Interviewer: The target is thioredoxin from an unclassified member of the Enterobacteriaceae.

Target sequence: MQHQNNVIINLNNKNFQNEIKKNNLVLVDFWAEWCNPCKIFSKVLEEVFHKYENIIFTKLNIEKYKIIAEEYNIRSIPTILLFKNGNIIDKIIGSINKTQLENFLNKNLK

Starting nanobody, numbered sequentially along the chain: QVQLVESGGGLVQTGDSLRLSCAASGRTFSISSMGWFRQAPGKERELVAAIFLSSGTTYYADFAKGRFTISRDNAKNMLYLRMSSLKPEDTAVYYCAALTYTDRGPFVSLEQYWGQGTQVTVSS

Folding the sequences together gives this model.
Amino acid sequence: MQHQNNVIINLNNKNFQNEIKKNNLVLVDFWAEWCNPCKIFSKVLEEVFHKYENIIFTKLNIEKYKIIAEEYNIRSIPTILLFKNGNIIDKIIGSINKTQLENFLNKNLK
Amino acid sequence: QVQLVESGGGLVQTGDSLRLSCAASGRTFSISSMGWFRQAPGKERELVAAIFLSSGTTYYADFAKGRFTISRDNAKNMLYLRMSSLKPEDTAVYYCAALTYTDRGPFVSLEQYWGQGTQVTVSS
């Protein structure tokens, strides 16, 4: 059985623009290693992403890629940005639970 | 707030070594990570190396691996970058950076700090 894009992509300087410009919904989770609420949300993300094969799930480490975080004015983490065709279409700040994440995604698939 | 002051830049020759220093002052106990970035003329600023203060874990850009070493003296609030086997393409302004955080429960608030930079020029 083939696997689809069933991974969460680690974004970097080389792939960030290419990923967010795709026609798919692209979720970017801005995070840092020391951030406890980011770890909580990361677990939620791992539980949910398999259900949404049409959504590209990504993470961006704000300490490694401080310039990108600055460009998007990331002033708190976790920050979840939802992109389509390179444009931010929705945003959540802070760790959310599974139901909240599913509602957020479903709202934006319509 | 945090203040960062870089030093140790200069003109060197290909193959030389150089150590950059960054003195941090102010609310340094809230720093979560520090790092070195560089910007060559006409290029975007890029990460060179970072150190995560809680774990001591280090990270290096590919071009820096094997040639550069980031280290910190916690007692002196100093960050260092030891650069060896320098090449002309390492010519850039090198910036010290720090990230601080405040725990807000479901999220943490961030503040980013940059030094003014120190020039490194590597001649052939």

Designer: All structures and binding changes here are computer predictions, with nothing measured in the lab.

Interviewer: The first step is Y59E/S109D/L110H. The binder's Tyr59 rests on target Lys64, and Ser109 grazes target Arg75 and Ser76. Its Leu110 lies against the target's Trp34, Ile62 and Arg75 through Ile77, with a backbone hydrogen bond to Arg75. What outcome would you anticipate?

Designer: A large predicted decline, with no reliable pose. Polar histidine may suit that partly hydrophobic pocket poorly, though either new acid could also be responsible.

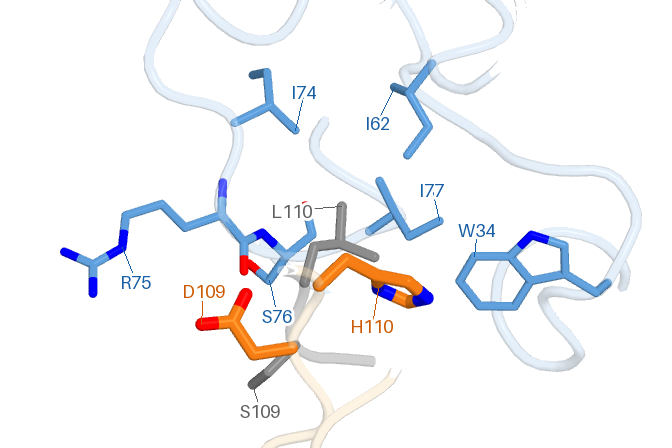
L110H and S109D overlaid on the earlier pose near target Trp34, Ile62 and Arg75, with old side chains gray, new ones orange and target residues blue. In every panel, a dashed line is a polar contact in that particular model; the text counts only contacts that most of the models share.

Interviewer: In the binder's CDR3 loop, Tyr101 touches target Trp34, Ser109 skims target Ser76, and Val108 contacts target Trp34, Pro37 and Ile77, pairing backbones with Ile77. Is Y101G/V108I/S109P expected to engage the target more strongly?

Designer: No, far less strongly, and no dependable complex emerges. Glycine removes a ring from beside the tryptophan, while proline could distort the stretch that pairs with the target's backbone.

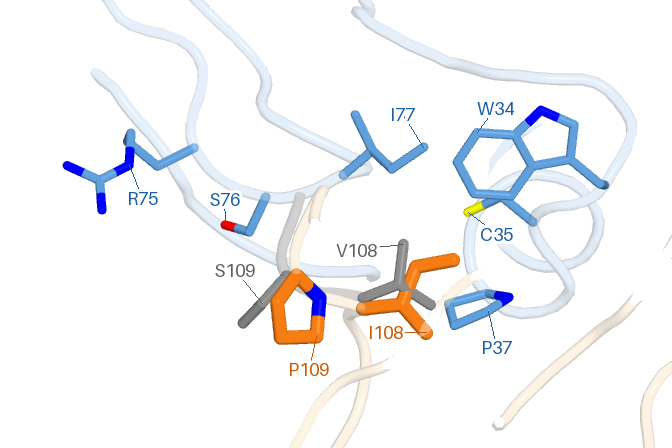
V108I and S109P beside target Trp34, Pro37, Ser76 and Ile77.

Interviewer: The binder's Ser33, in CDR1, hydrogen-bonds to target Glu63, Gly105 brushes target Pro37, and Leu110 occupies the pocket by target Trp34. What's the predicted outcome of S33A/G105T/L110I?

Designer: A reduction, with the binder's placement uncertain. Alanine cannot make the serine's side-chain hydrogen bond, and threonine and isoleucine both branch close to the backbone, which might strain the loop.

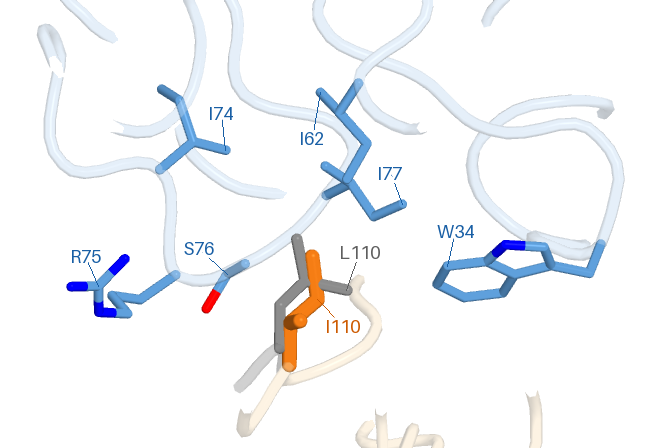
L110I among target Trp34, Ile62, Arg75 and Ile77.

Interviewer: Binder Tyr59 meets target Lys64, Phe107 lies on target Ser76 and Ile93, and Ser109 sits near target Arg75. Should Y59V/F107R/S109R be avoided?

Designer: As a set, yes: predicted binding drops sharply and no pose is convincing. Adding positive charges near the target's Arg75 may be unfavorable, but shortening Tyr59 could matter too.

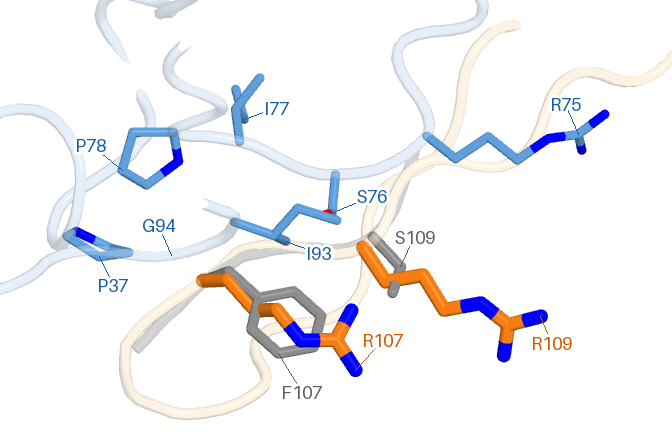
F107R and S109R near target Arg75, Ser76 and Ile93.

Interviewer: The binder's Ser32 and Tyr101 both touch target Trp34, while Phe107 covers target Ser76 and Ile93. Is S32Y/Y101G/F107Q predicted to make it stickier?

Designer: No, much less sticky, with no trustworthy pose. Putting bulk at 32 while removing it at 101 may spoil the fit around the tryptophan.

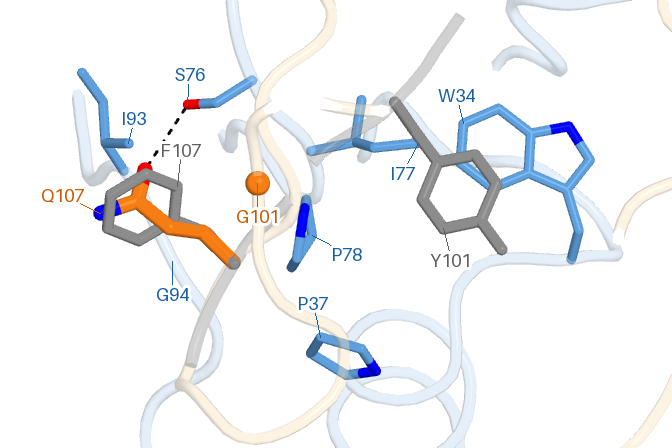
F107Q and Y101G with target Trp34, Ser76 and Ile93.

Interviewer: Y101N/F107T/Y113V replaces the binder's rings on target Trp34 and Ile93, plus Tyr113, which has no consistent target contact. Is it a predicted improvement on the working design?

Designer: No, a step backward, and the complex is uncertain. Losing so much aromatic surface could weaken the packing or alter CDR3's shape. The starting sequence remains the working design.

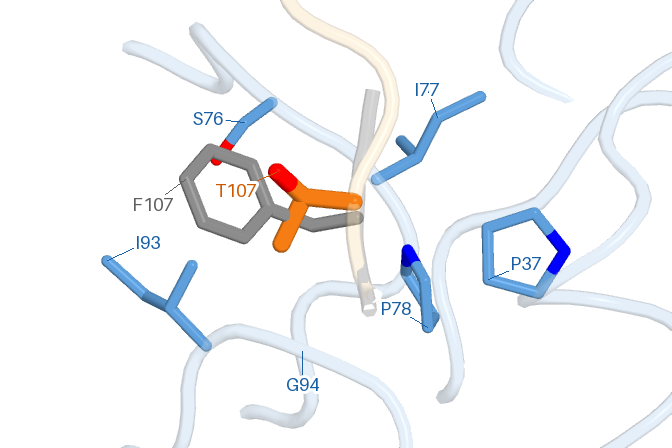
F107T beside target Pro37, Ser76 and Ile93.

Interviewer: Binder Pro106 pairs backbones with target Ser95, Phe107 rests on target Ser76 and Ile93, and Leu110 reaches target Trp34 and Ile62. What would you anticipate from P106N/F107Y/L110F?

Designer: A predicted improvement, so all three edits enter the working design. Asn106 keeps the pairing and adds a side-chain hydrogen bond to Ser95's backbone. Tyr107 packs as before. Phe110 trades target Trp34 for Ile74, while the binder's Leu99 moves against Trp34. The added bond or a fuller pocket may help, but their effects can't be separated.

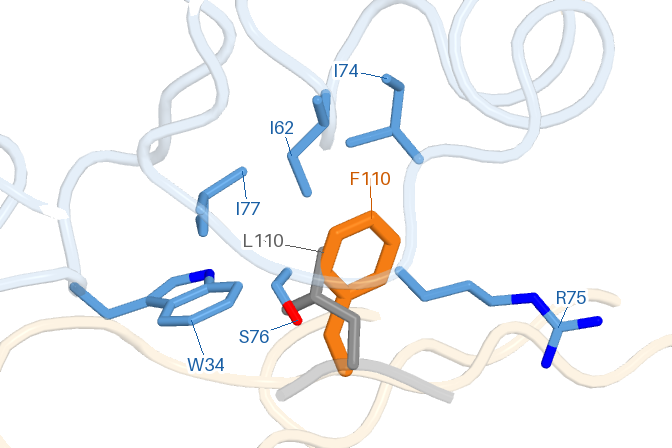
L110F among target Trp34, Ile62, Ile74 and Arg75.

Interviewer: Now binder Asn106 bonds to target Ser95, Phe110 touches target Ile62 and Ile74, and Gln112 hydrogen-bonds to target Lys66's backbone. Will N106V/F110L/Q112I engage more strongly in the prediction?

Designer: No, less strongly. Val106 keeps only the backbone pairing, Leu110 returns to target Trp34, and Ile112 lies against target Lys66 and Glu70 without the hydrogen bond. The binder's Ser32 also loses a bond to Trp34. Those missing polar links plausibly contribute.

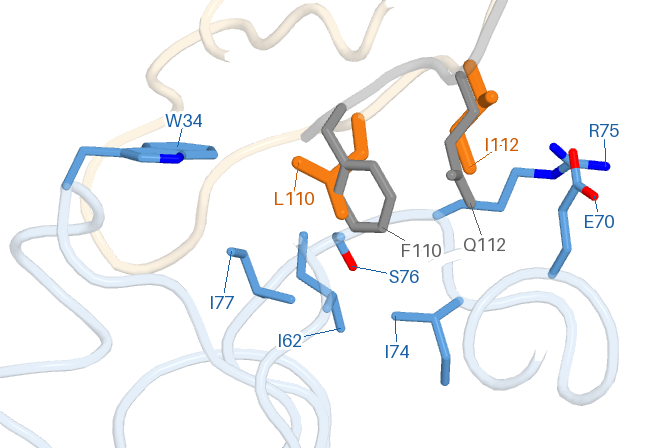
F110L and Q112I with target Trp34, Ile62, Glu70 and Ile74.

Interviewer: In the working design, Ser32 hydrogen-bonds to target Trp34 and Glu63, Ser33 touches target Glu63 and bonds to Lys66, and Asn106 holds target Ser95. What's the computed outcome of S32Y/S33E/N106D?

Designer: A steep reduction, without a credible pose. Tyrosine may crowd the space around Trp34, glutamate could repel Glu63, and aspartate lacks asparagine's side-chain hydrogen-bond donor.

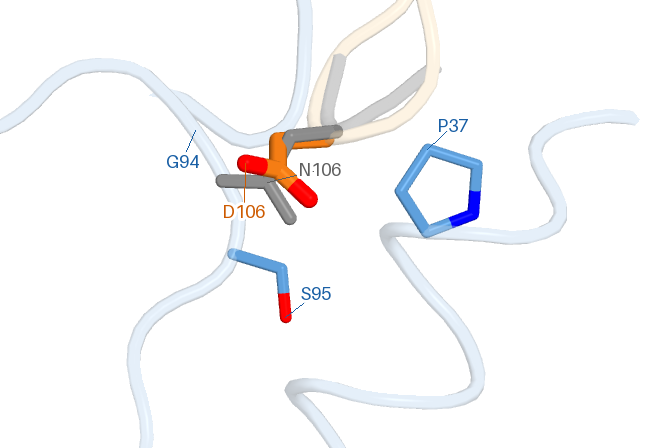
N106D near target Pro37, Gly94 and Ser95.

Interviewer: N106D/F110L/Q112I alters the binder's links to target Ser95, Ile74 and Lys66, respectively. Should it be avoided?

Designer: Yes, predicted binding falls heavily and the pose becomes unreliable. This differs from the milder N106V/F110L/Q112I only at 106, so aspartate appears less suitable than valine in this setting. Perhaps its charge is costly beside the target's backbone.

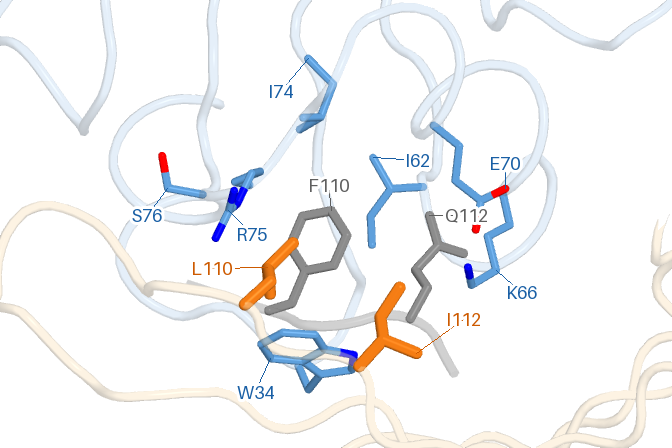
F110L and Q112I near target Trp34, Lys66, Glu70 and Ile74.

Interviewer: Binder Tyr101 leans on target Trp34, and Asn106 and Gln112 bond to the backbones of target Ser95 and Lys66. Is Y101G/N106V/Q112I modelled as stickier?

Designer: No, far less sticky, with no settled placement. Every variant lacking Tyr101 has fared poorly, which suggests that its ring matters, though that edit never comes alone.

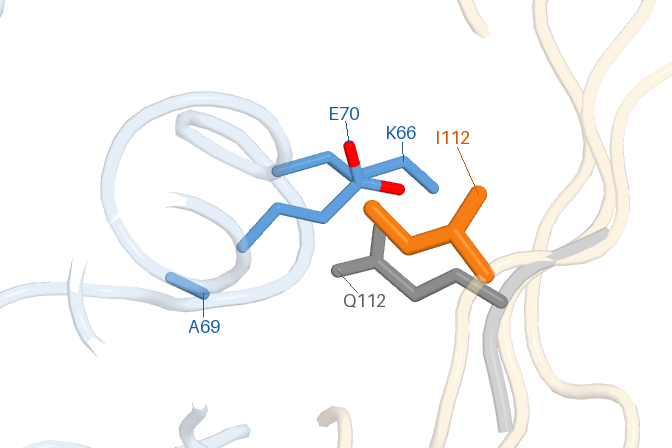
Q112I overlaid on the earlier pose beside target Lys66, Ala69 and Glu70.

Interviewer: The binder's Phe52, in CDR2, lies against target Glu63 and Lys64, Tyr107 against target Ser76 and Ile93, and Phe110 against target Ile62 and Ile74. Is F52Y/Y107W/F110L predicted to improve on the working design?

Designer: No, it's a step backward. Tyr52 gains a hydrogen bond to Glu63's backbone but leaves Lys64, and Trp107 finds no new partners. Leu110 regains target Trp34 but loses Ile62, Ile74 and Ser76, and the binder's Leu99 pulls away from the target. The larger side chains seem to offer little in return.

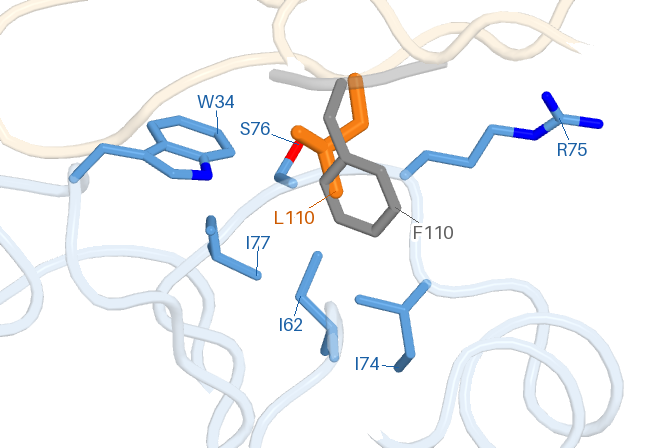
F110L beside target Trp34, Ile62, Ile74 and Ser76.

Interviewer: Binder Ser33 bonds to target Lys66 and, like Phe52, touches target Glu63, while Phe110 reaches target Ile74. What would you anticipate from S33D/F52R/F110L?

Designer: A predicted decline. Arg52 forms a salt bridge with Glu63 and touches target Trp34, but Asp33 puts a negative charge beside that same glutamate. Leu110 again contacts Trp34, while the binder's Ser32 and Leu99 lose it. Repulsion and disturbed packing may outweigh the bridge.

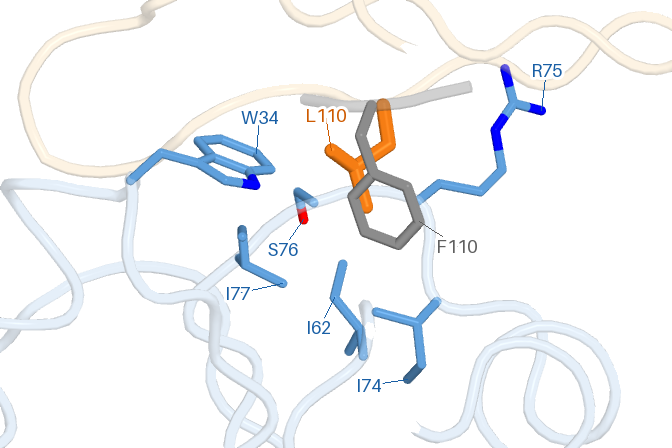
F110L with target Trp34, Ile62, Arg75 and Ile77.

Interviewer: Binder Tyr107 covers target Ser76 and Ile93, Val108 nestles against target Trp34, Cys35 and Pro37, and Phe110 meets target Ile62 and Ile74. Is Y107I/V108T/F110Y expected to engage more strongly?

Designer: No, much less strongly, and no pose is dependable. Threonine and tyrosine each bring a hydroxyl into largely nonpolar surroundings, where it may shed water without finding a partner.

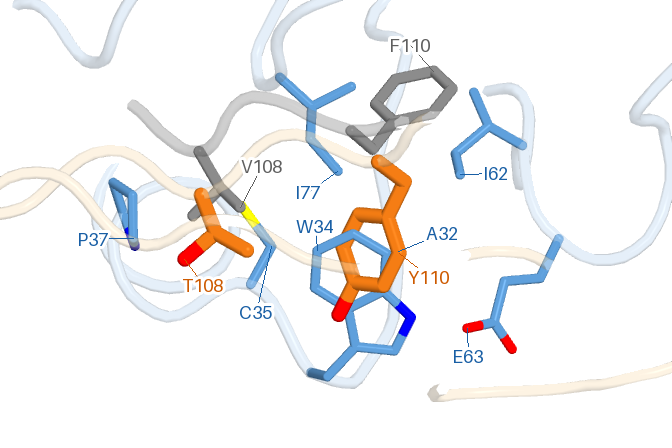
F110Y and V108T overlaid on the earlier pose near target Trp34, Cys35, Pro37 and Ile62.

Interviewer: Binder Phe52 rests on target Glu63 and Lys64, Tyr107 on target Ser76 and Ile93, and Phe110 on target Ile62 and Ile74. What's the predicted outcome of F52L/Y107E/F110L?

Designer: A large improvement, and this becomes the working design. Leu52 keeps Glu63, while the binder's Tyr59 settles against Glu63 and Lys64. Glu107 only skims the surface around Ser76 and Ile93, and Leu110 regains target Trp34. These contacts don't readily explain the gain. Since F110L also appears in losing steps, the edits at 52 and 107 may matter more, but neither is isolated.

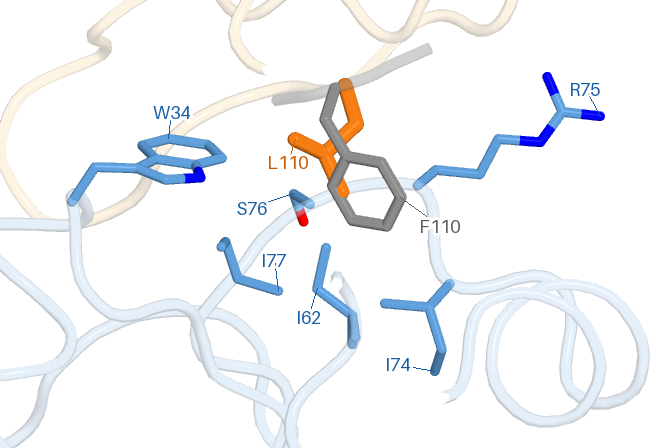
F110L among target Trp34, Arg75, Ser76 and Ile77.

Interviewer: Binder Ser32 touches target Trp34 and bonds to Glu63, Tyr59 lies on target Glu63 and Lys64, and Ser109 grazes target Arg75 and Ser76. Should S32V/Y59G/S109F be avoided?

Designer: Yes, predicted binding drops greatly. Val32 keeps Trp34 but loses the hydrogen bond, Gly59 makes no lasting contact, and Phe109 rests on Ser76. The binder's Ser33 and Phe37 both lose target Lys66, and Phe37 also leaves target Ile67. Loosening on that side probably outweighs the small gains along CDR3.

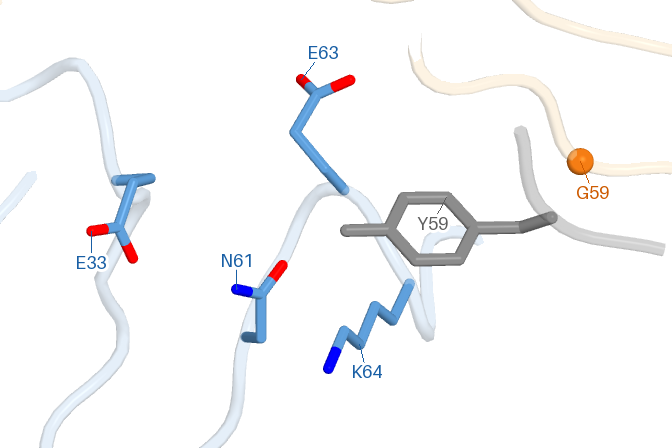
Y59G near target Asn61, Glu63 and Lys64.

Interviewer: Which design comes out best overall?

Designer: The one from the F52L/Y107E/F110L step. Relative to the start it carries F52L/P106N/F107E, and it has a confidently modelled interface and far better predicted binding.

Final sequence: QVQLVESGGGLVQTGDSLRLSCAASGRTFSISSMGWFRQAPGKERELVAAILLSSGTTYYADFAKGRFTISRDNAKNMLYLRMSSLKPEDTAVYYCAALTYTDRGNEVSLEQYWGQGTQVTVSS

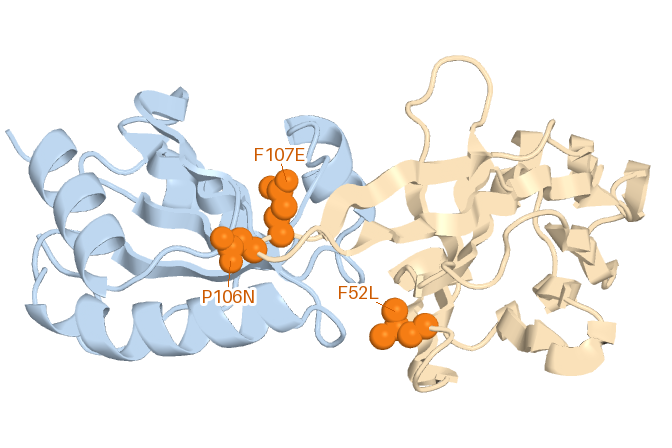
The whole final complex, with the target pale blue, the binder pale orange and side chains that differ from the start as orange spheres.

Interviewer: What does this target want from a binder?

Designer: The predictions favor a CDR3 that pairs its backbone with the target's, through binder positions 106, 108 and 110 to target Ser95, Ile77 and Arg75. Asparagine works at 106. Around target Trp34 they favor nonpolar packing from Val108, Leu110 and the ring of Tyr101, although phenylalanine also fits at 110. Position 107 needs no ring and accepts glutamate.

Along the target's Glu63 to Glu70 stretch, they favor small hydrogen-bonding serines at binder 32 and 33, with Leu52 and Tyr59 supplying packing. The binder's framework contributes Phe37 against target Lys66 and Ile67, and Arg45 in a salt bridge with target Glu70.

They lean against acids at binder 33 or 106, bulk at 32, polar groups at 108 or 110, and stripping the rings from 59 or 101. Because every step combines edits, these preferences for individual positions remain inferences.